# A two-helix minibinder on a helical face of a DUF47 family protein

## The target surface

The surface covered here is a helical face of a DUF47 family protein from *Candidatus Bathyarchaeota archaeon*, with one loop at its edge. It mixes greasy patches with many charged side chains. The binder is a 63-residue minibinder that lays two helices across it. Structures and binding effects alike were computed, not measured.

Target sequence: MLDHGEFNYEKFRRSIFRLSHRLKVEQIRLEQTINEMKVYLRELYDKCESAFKFGQPLRAKMYADESVKVEELVRQLLHVQLIIERVLIRLETLKEAGKILSLLSPISEALKYAGAIISGVIPEASKRIDKMLSDIEPLLNITTNAIDKSETERILEEAKAAVEERIRTILPEPPKELYKLLEETG

Starting binder sequence: MARRRSSAGRVRLIRLLMRVRRKLRADPGLSPEVVDAIYDALIDRFLAGDEDLEEFLERFLAQ

Structure prediction before any mutation:
């Protein structure tokens, strides 16, 4: 809230609600993309296993190599999704303007990190995050005297620690033959 | 050596493939087996480096 020295709580609350809503919409978009990647990955695994069983190791290797690339993409998408989730939890559980203001800088830094990850994967998602950050910039000016790097680190560490766990629960298990094919090529 | 296929380009193409799959599955004149065969062939064209595939898929979706 940039103005003539008067803090407008109603405008602040509307800005936070809008940020939360936009982040929720972004989560839905990410979930849809992740689901599409999972379906594609399942097909690659099935093709890899089938090609291996029928004596087509070069084709099996082709599917295995693609699956590695897709797994990395899912990991990056999920990382961004989990950062957004941790941000949303903080926005949804804090009702007082002062508490939200104290977390806004850490949230902004975490969202910048998420935007950097997604920029090479879904550029339009990165642009939407940039717009969210631009829209809350006036609120950040109110809180610029203190950056709580430990809270930023907690948001990012929580998300990163959850990535590998979530990967194991949401992705199909690769066929045993896939590991052999990847090791043979280094 | 050439790095024509960025991560963003890969995601875009995979999403196009999924949209095509959904359109084919919604066609009552196509059996699930035919849809699967078409989808499988499109995956193989993508992995073979078919540079015209994206344009082809976009045209198909525009119909």
């Amino acid at each position: 809230m940039l103005d003539h020295g008067e803090f407008n709580y109603e405008k602040f609350r509307r800005s936070i609600f809008r940020l939360s809503h936009r982040l929720k919409v972004e989560q839905i978009r990410l979930e849809q993309t992740i689901n599409e990647m999972k379906v594609y990955l399942r097909e690659l695994y099935d093709k890899c296993e089938s090609a291996f069983k029928f004596g087509q190791p070069l084709r099996a290797k082709m599917y295995a190599d693609e699956s590695v690339k897709v797994e990395e993409l899912v990991r990056q998408l999920l990382h961004v999704q989990l950062i957004i989730e941790r941000v949303l939890i903080r926005l949804e559980t804090l009702k007082e303007a002062g508490k939200i203001l104290s977390l806004l800088s850490p949230i902004s830094e975490a969202l910048k990190y998420a935007g950097a990850i997604i920029s090479g994967v879904i550029p339009e998602a990165s642009k939407r995050i940039d717009k969210m950050l631009s829209d809350i910039e006036p609120l950040l000016n109110i809180t610029t005297n203190a950056i709580d790097k430990s809270e930023t680190e907690r948001i990012l560490e929580e998300a990163k620690a959850a990535v590998e766990e979530r990967i194991r629960t949401i992705l199909p298990e690769p066929p045993k033959e896939l590991y052999k094919l990847l090791e043979e090529t280094g | 050596m050439a790095r024509r296929r960025s991560s963003a380009g890969r995601v875009r193409l995979i999403r196009l493939l999924m949209r095509v799959r959904r359109k084919l599955r919604a066609d009552p004149g196509l059996s699930p087996e035919v849809v699967d065969a078409i989808y499988d062939a499109l995956i193989d064209r993508f992995l073979a480096g078919d540079e015209d595939l994206e344009e082809f898929l976009e045209r198909f979706l525009a119909q």

In the starting model, binder helix 1 ran from the target's G120, V121 and P123, past L73, to M37, Y40 and E36. Along it, binder R10 formed a salt bridge with target E66, and binder R22 formed one with target E36. Binder helix 2 covered the target's E43, K47, R59 and Y63, where binder D44 paired with K47 and R59. Each mutant below was compared with the current lead, which at first was this starting design.

## The start of helix 1, near target L73 and V121

The first mutant carried A to P at position 8, at the start of binder helix 1. In our computational screen, this replacement was predicted to leave binding about unchanged, and the lead stayed as it was. A8 had made a backbone-to-backbone hydrogen bond with target G120 and rested against V121 and P123. P8 lost that bond but lay against all three residues. The retained nonpolar contact may have offset the lost bond.

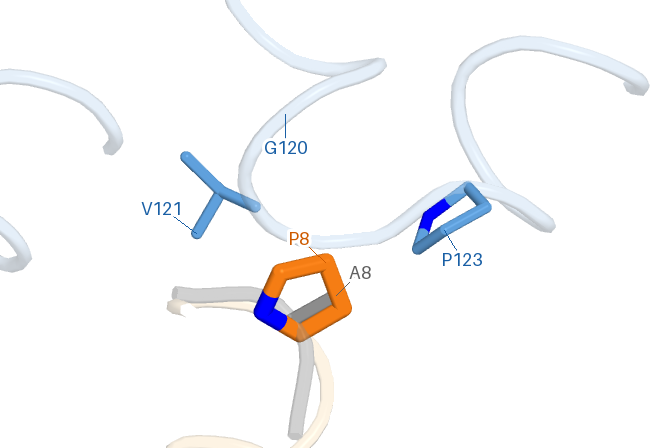
Close-up of A to P at position 8, with the old side chain in gray, the new one in orange and the target's G120, V121 and P123 in blue. In every panel, a dashed line is a polar contact in that particular model; the text follows the consensus of the predictions, so the two can differ.

The next mutant carried V to W at position 11, one turn further along helix 1. According to the prediction, this replacement made the binder worse at holding the target, and it was dropped. V11 had sat against target L73. W11 reached more of the target, touching T33, M37, L73, V121 and I122, so contact at this position alone does not explain the result. Elsewhere, binder R10 lost its contact with L73, and binder D44 lost its salt bridge with K47. The large ring was possibly too bulky for its surroundings.

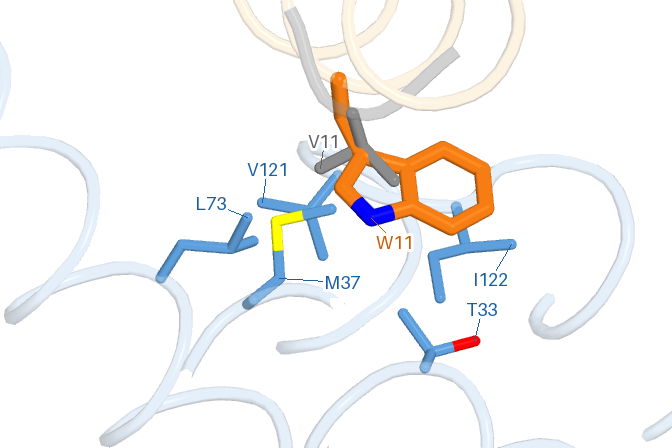
Close-up of V to W at position 11, with the target's T33, M37, L73, V121 and I122.

A third mutant combined four replacements: R to N at position 4, S to N at position 7, A to P at position 8, and I to V at position 38. On this prediction, the set would make binding stronger, and all four were carried forward in a new current lead. N4, in the loop before helix 1, formed a hydrogen bond with target K69, where R4 had made no lasting contact. N7 settled against target L73, which S7 had only grazed. P8 touched G120, V121 and P123, as before, while position 38 faced no target residue in either version. Position 8 had made little difference alone, so the gain may lie with the other replacements or with the combination; the mutant does not separate them.

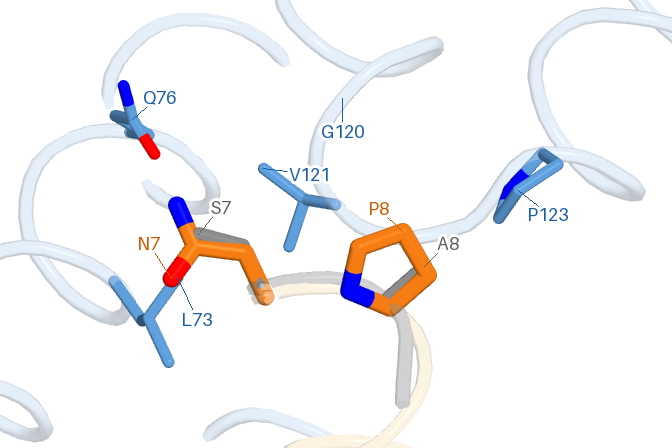
Close-up of A to P at position 8 and S to N at position 7, with the target's L73, Q76, G120, V121 and P123.

## The middle of both helices, around target M37, Y40 and E43

Attention moved to binder helix 2, with Y to R at position 39. In our computational screen, this replacement was predicted to weaken binding, and Y39 was retained. Both Y39 and R39 lay against target E43. Binder R15 and R21 gained salt bridges with target E36 and E43, but binder D40 lost its backbone hydrogen bond to target K47 and its packing there. That loss may have outweighed the new charge pairs.

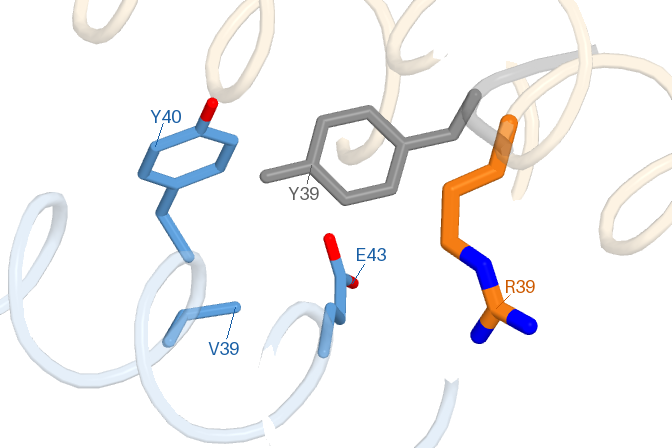
Close-up of Y to R at position 39, with the target's V39, Y40 and E43.

Position 11 was then changed from V to A. According to the prediction, this replacement made the binder worse at holding the target, so V11 stayed. In the current lead, V11 lightly brushed T33, M37, L73, V121 and I122 of the target; A11 sat against V121 only. The smaller side chain probably left part of this nonpolar patch uncovered.

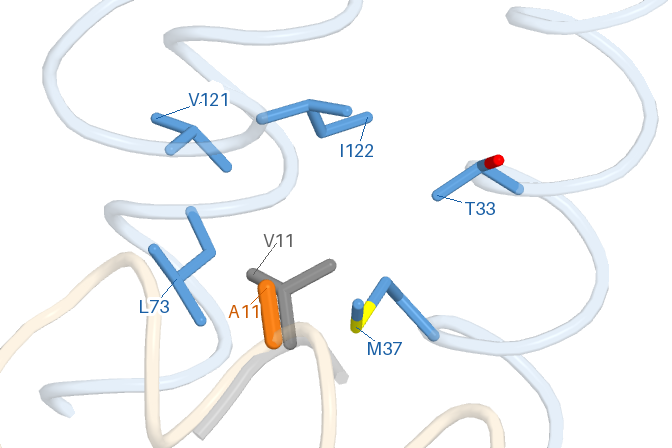
Close-up of V to A at position 11, with the target's T33, M37, L73, V121 and I122.

Another mutant carried I to V at position 14, in the middle of binder helix 1. On this prediction, binding would be about the same, and the current lead kept I14. I14 had been in contact with target M37 and Y40; V14 touched both, and E36 as well. Nearby, binder R15 exchanged packing against target T33 for a hydrogen bond with it. I and V are both nonpolar and branch next to the backbone, which may be why they proved interchangeable.

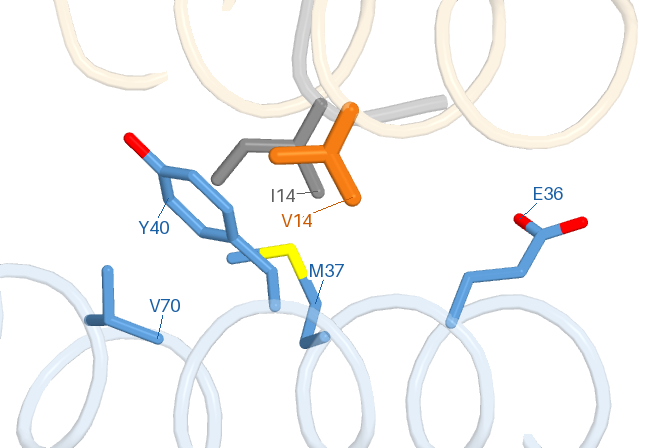
Close-up of I to V at position 14, with the target's E36, M37, Y40 and V70.

Next to it, L was replaced by F at position 13. In our computational screen, this replacement was predicted to strengthen binding, and F13 entered the current lead. L13 had made no lasting contact with the target, whereas F13 lay against target Y40. Binder L17 also came to rest on Y40, and binder I14 on E36. In exchange, binder F46 left Y40 and binder D40 lost its backbone hydrogen bond to K47. An aromatic side chain beside Y40 is a plausible source of the gain.

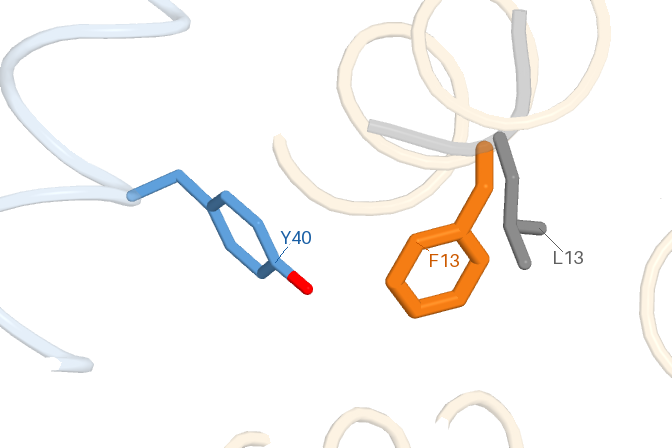
Close-up of L to F at position 13, with the target's Y40.

## Charged and tight spots, from target E66 to E36

The following mutant carried R to Q at position 10 of binder helix 1. According to the prediction, this replacement made the binder far worse at holding the target, and R10 was kept. R10 had paired with target E66 in a salt bridge and lain along E66, K69 and L73, despite the like charge of K69. The model could not place the Q10 mutant reliably, so no new contacts can be read. Q is uncharged and cannot replace the salt bridge, a likely part of the loss.

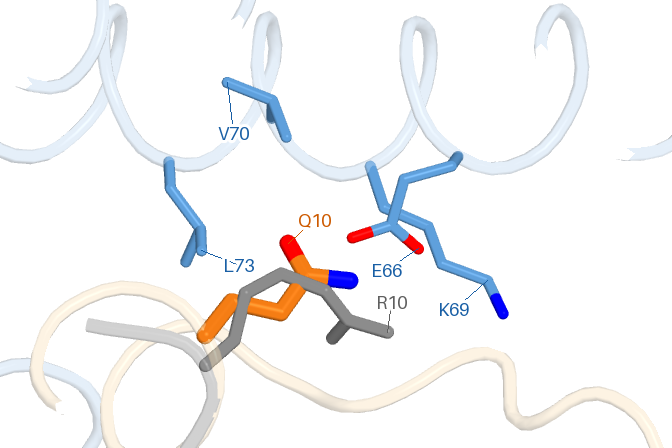
Close-up of R to Q at position 10, the mutant laid onto the earlier design's pose, with the target's E66, K69, V70 and L73.

Position 18, further along the same helix, was changed from M to Y. On this prediction, the replacement would make binding much weaker, and the lead was unaltered. M18 had nestled against target E36, V39 and Y40. With Y18 the model again gave no dependable placement. The bulk of the ring may have been hard to accommodate.

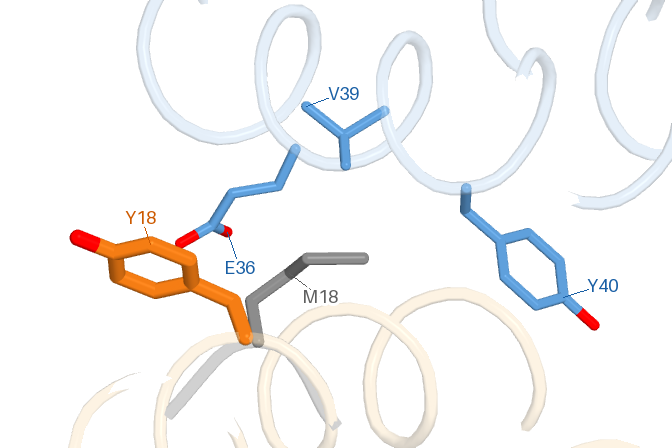
Close-up of M to Y at position 18, the mutant laid onto the earlier design's pose, with the target's E36, V39 and Y40.

On binder helix 2, D was replaced by P at position 44. In our computational screen, this replacement was predicted to weaken binding, and D44 remained. D44 had formed salt bridges with target K47 and R59 and a hydrogen bond with Y63. P44 only skimmed R59 and Y63. Having no charge, P cannot pair with the two basic residues, which probably accounts for some of the loss.

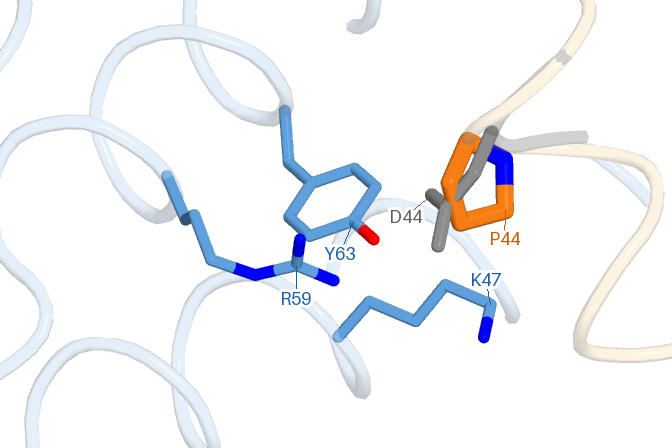
Close-up of D to P at position 44, with the target's K47, R59 and Y63.

Position 18 was revisited with M to A. According to the prediction, this replacement made the binder better at holding the target, and A18 joined the current lead. A18 touched only target E36, giving up V39 and Y40. Around it, binder Y39 gained a hydrogen bond to the backbone of target Y40, and binder D40 came against E43, while binder F13 moved off Y40. The smaller side chain may have let the neighbors settle more favorably.

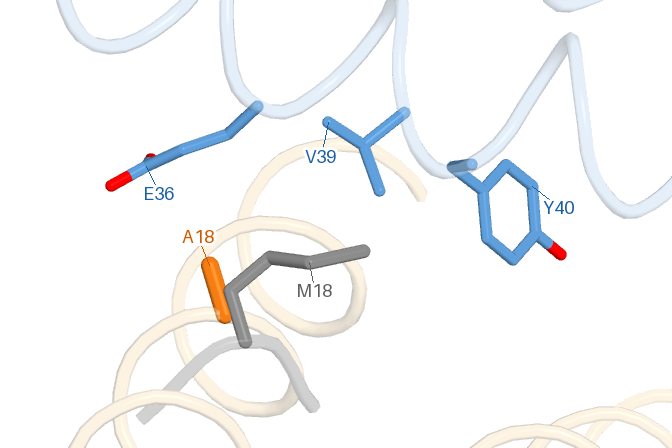
Close-up of M to A at position 18, with the target's E36, V39 and Y40.

## The face around target E36, Y40 and E43

Y to R at position 39 was then tried again, now alongside A18. On this prediction, binding would be about the same, and the current lead kept Y39. Y39 had rested against target V39 and E43 and bonded to the backbone of Y40. R39 gave that up but formed a salt bridge with E43, absent when R39 was first modelled. This time binder D40 also kept its contacts with target K47. The new charge pair may have balanced the lost hydrogen bond.

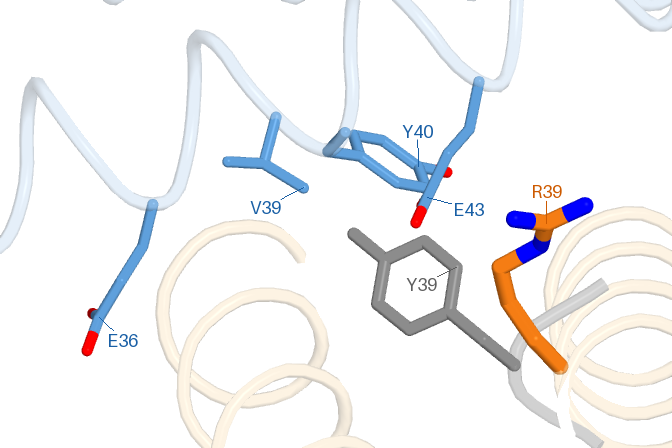
Close-up of Y to R at position 39, with the target's E36, V39, Y40 and E43.

The next mutant carried I to L at position 14. In our computational screen, this replacement was predicted to weaken binding, and I14 was retained. I14 had touched target E36, M37 and Y40; L14 kept M37 and Y40 but lost E36. L is as large and greasy as I but branches further from the backbone, so shape seems the likelier issue.

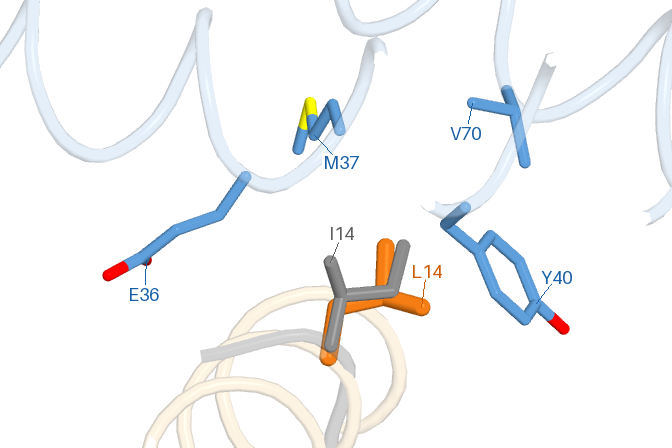
Close-up of I to L at position 14, with the target's E36, M37, Y40 and V70.

Near the end of binder helix 1, R was replaced by L at position 22. According to the prediction, this replacement made the binder far worse at holding the target, so R22 stayed. R22 had formed a salt bridge with target E36. The L22 mutant could not be placed reliably in the model. L carries no charge to pair with E36, which probably contributed.

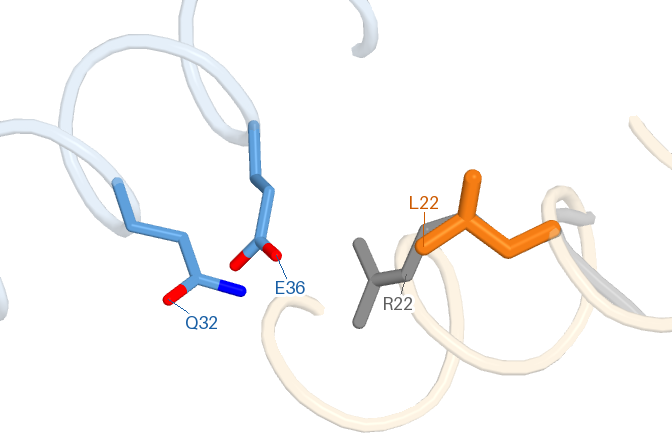
Close-up of R to L at position 22, the mutant laid onto the earlier design's pose, with the target's Q32 and E36.

## Across both helices, from target K69 to K47

One mutant carried four replacements: N to E at position 4, V to L at position 11, R to N at position 15, and I to F at position 43. On this prediction, the set would make binding much weaker, and none of it was carried forward. Several new contacts looked favorable. E4 formed a salt bridge with target K69, where N4 no longer made lasting contact in the current lead. L11 touched M37, V121 and I122, and F43 spread over Y40, E43, L44, K47 and Y63. N15, however, exchanged R15's salt bridge with target E124 and its packing on T33 for a hydrogen bond with E36. The lost charge pair may have hurt, but the contacts do not account for so large a drop, and no single replacement can be blamed.

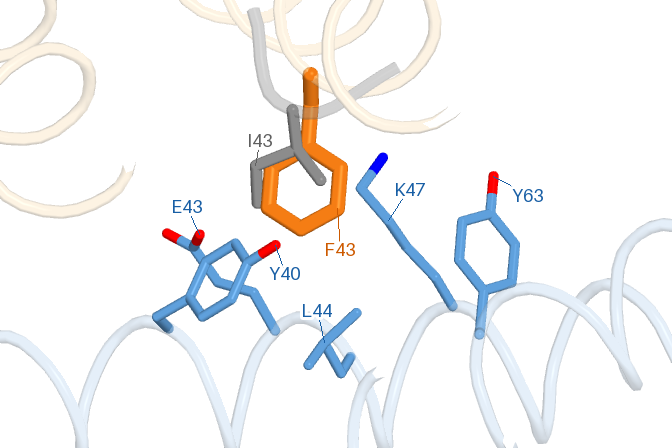
Close-up of I to F at position 43, with the target's Y40, E43, L44, K47 and Y63.

Another set of four followed: R to Y at position 10, R to H at position 15, D to N at position 40, and F to W at position 46. In our computational screen, it was predicted to leave binding about unchanged, and the current lead stood. Y10 formed hydrogen bonds with target Y40 and E66 and lay against K69, V70 and L73. H15 gave up the salt bridge with E124 but bonded to E36. N40 kept the backbone hydrogen bond to K47 and gained one with E43, while W46, like F46, made only slight contact. New polar contacts may have compensated for lost charge pairs, though the separate effects remain unknown.

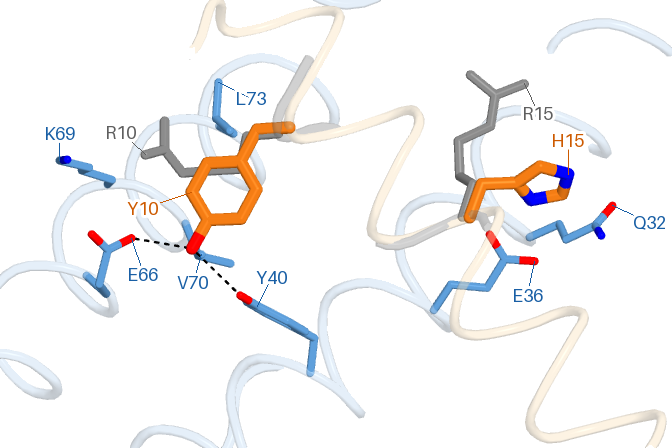
Close-up of R to Y at position 10 and R to H at position 15, with the target's Q32, E36, Y40, E66, K69, V70 and L73.

Finally, D was replaced by M at position 40 of binder helix 2. According to the prediction, this replacement made the binder far worse at holding the target, and D40 was kept. D40 had packed against target E43 and K47 and bonded to K47 through its backbone, although its charge lay close to the like charge of E43. M40 made no lasting contact, and the whole binder shifted on the target. A nonpolar side chain is probably a poor match for this charged spot.

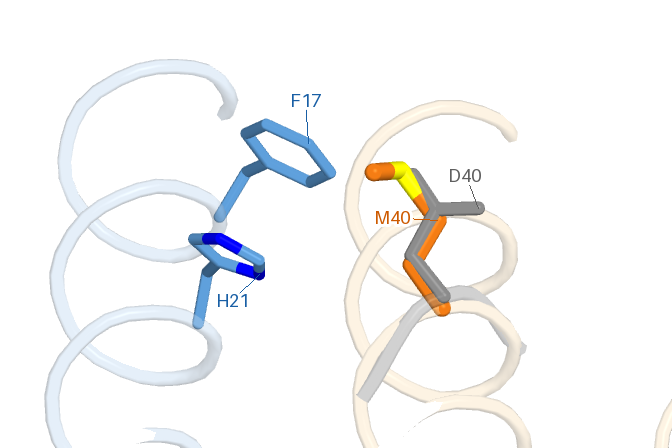
Close-up of D to M at position 40, the old binder laid onto the new pose, with the target's F17 and H21.

## The complete interface

The best design overall was the lead established by M to A at position 18. It differed from the start by N4, N7, P8, F13, A18 and V38, and was predicted to bind far better.

Final binder sequence: MARNRSNPGRVRFIRLLARVRRKLRADPGLSPEVVDAVYDALIDRFLAGDEDLEEFLERFLAQ

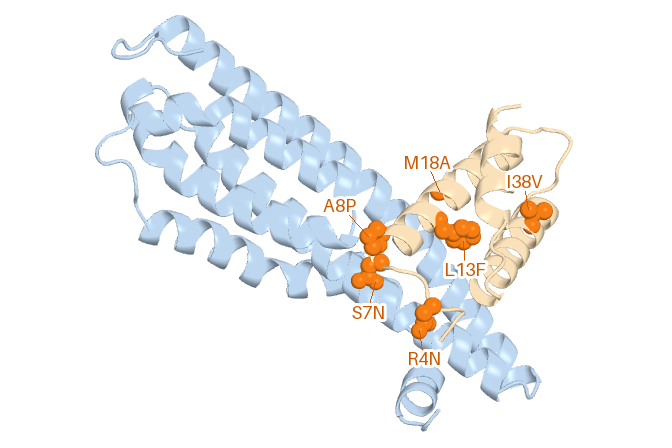
The whole final complex, with the target in pale blue, the binder in pale orange, and the side chains that differ from the start as orange spheres.

## What this surface asks of a binder

The predictions favor a charged frame around a closely fitted nonpolar center. On helix 1, R10 facing target E66 and R22 facing target E36 appeared most important: uncharged Q and L there were predicted to be far worse. Y10 was tolerated, but only within a larger set. On helix 2, an acidic residue at position 44 suited target K47 and R59, and P did not. Position 40 favored D over M beside E43 and K47; N remains possible, having been tried only in combination.

In the center, size and shape mattered. Position 11 favored V over both the smaller A and the larger W. Position 14 accepted I or V, but not L, against M37 and Y40. Position 18 favored a small A, with M weaker and Y far weaker. F13 was predicted to help, although its contact with Y40 did not persist in the final model, so the reason is uncertain.

Other positions were more forgiving or remain unresolved. Position 8 took A or P equally well, and position 39 took Y or R once A18 was present. The shares of N4, N7 and V38 in their joint gain are unknown. The predictions advise against removing the charges that face E66 and E36, crowding position 18, or judging a replacement by its number of contacts alone.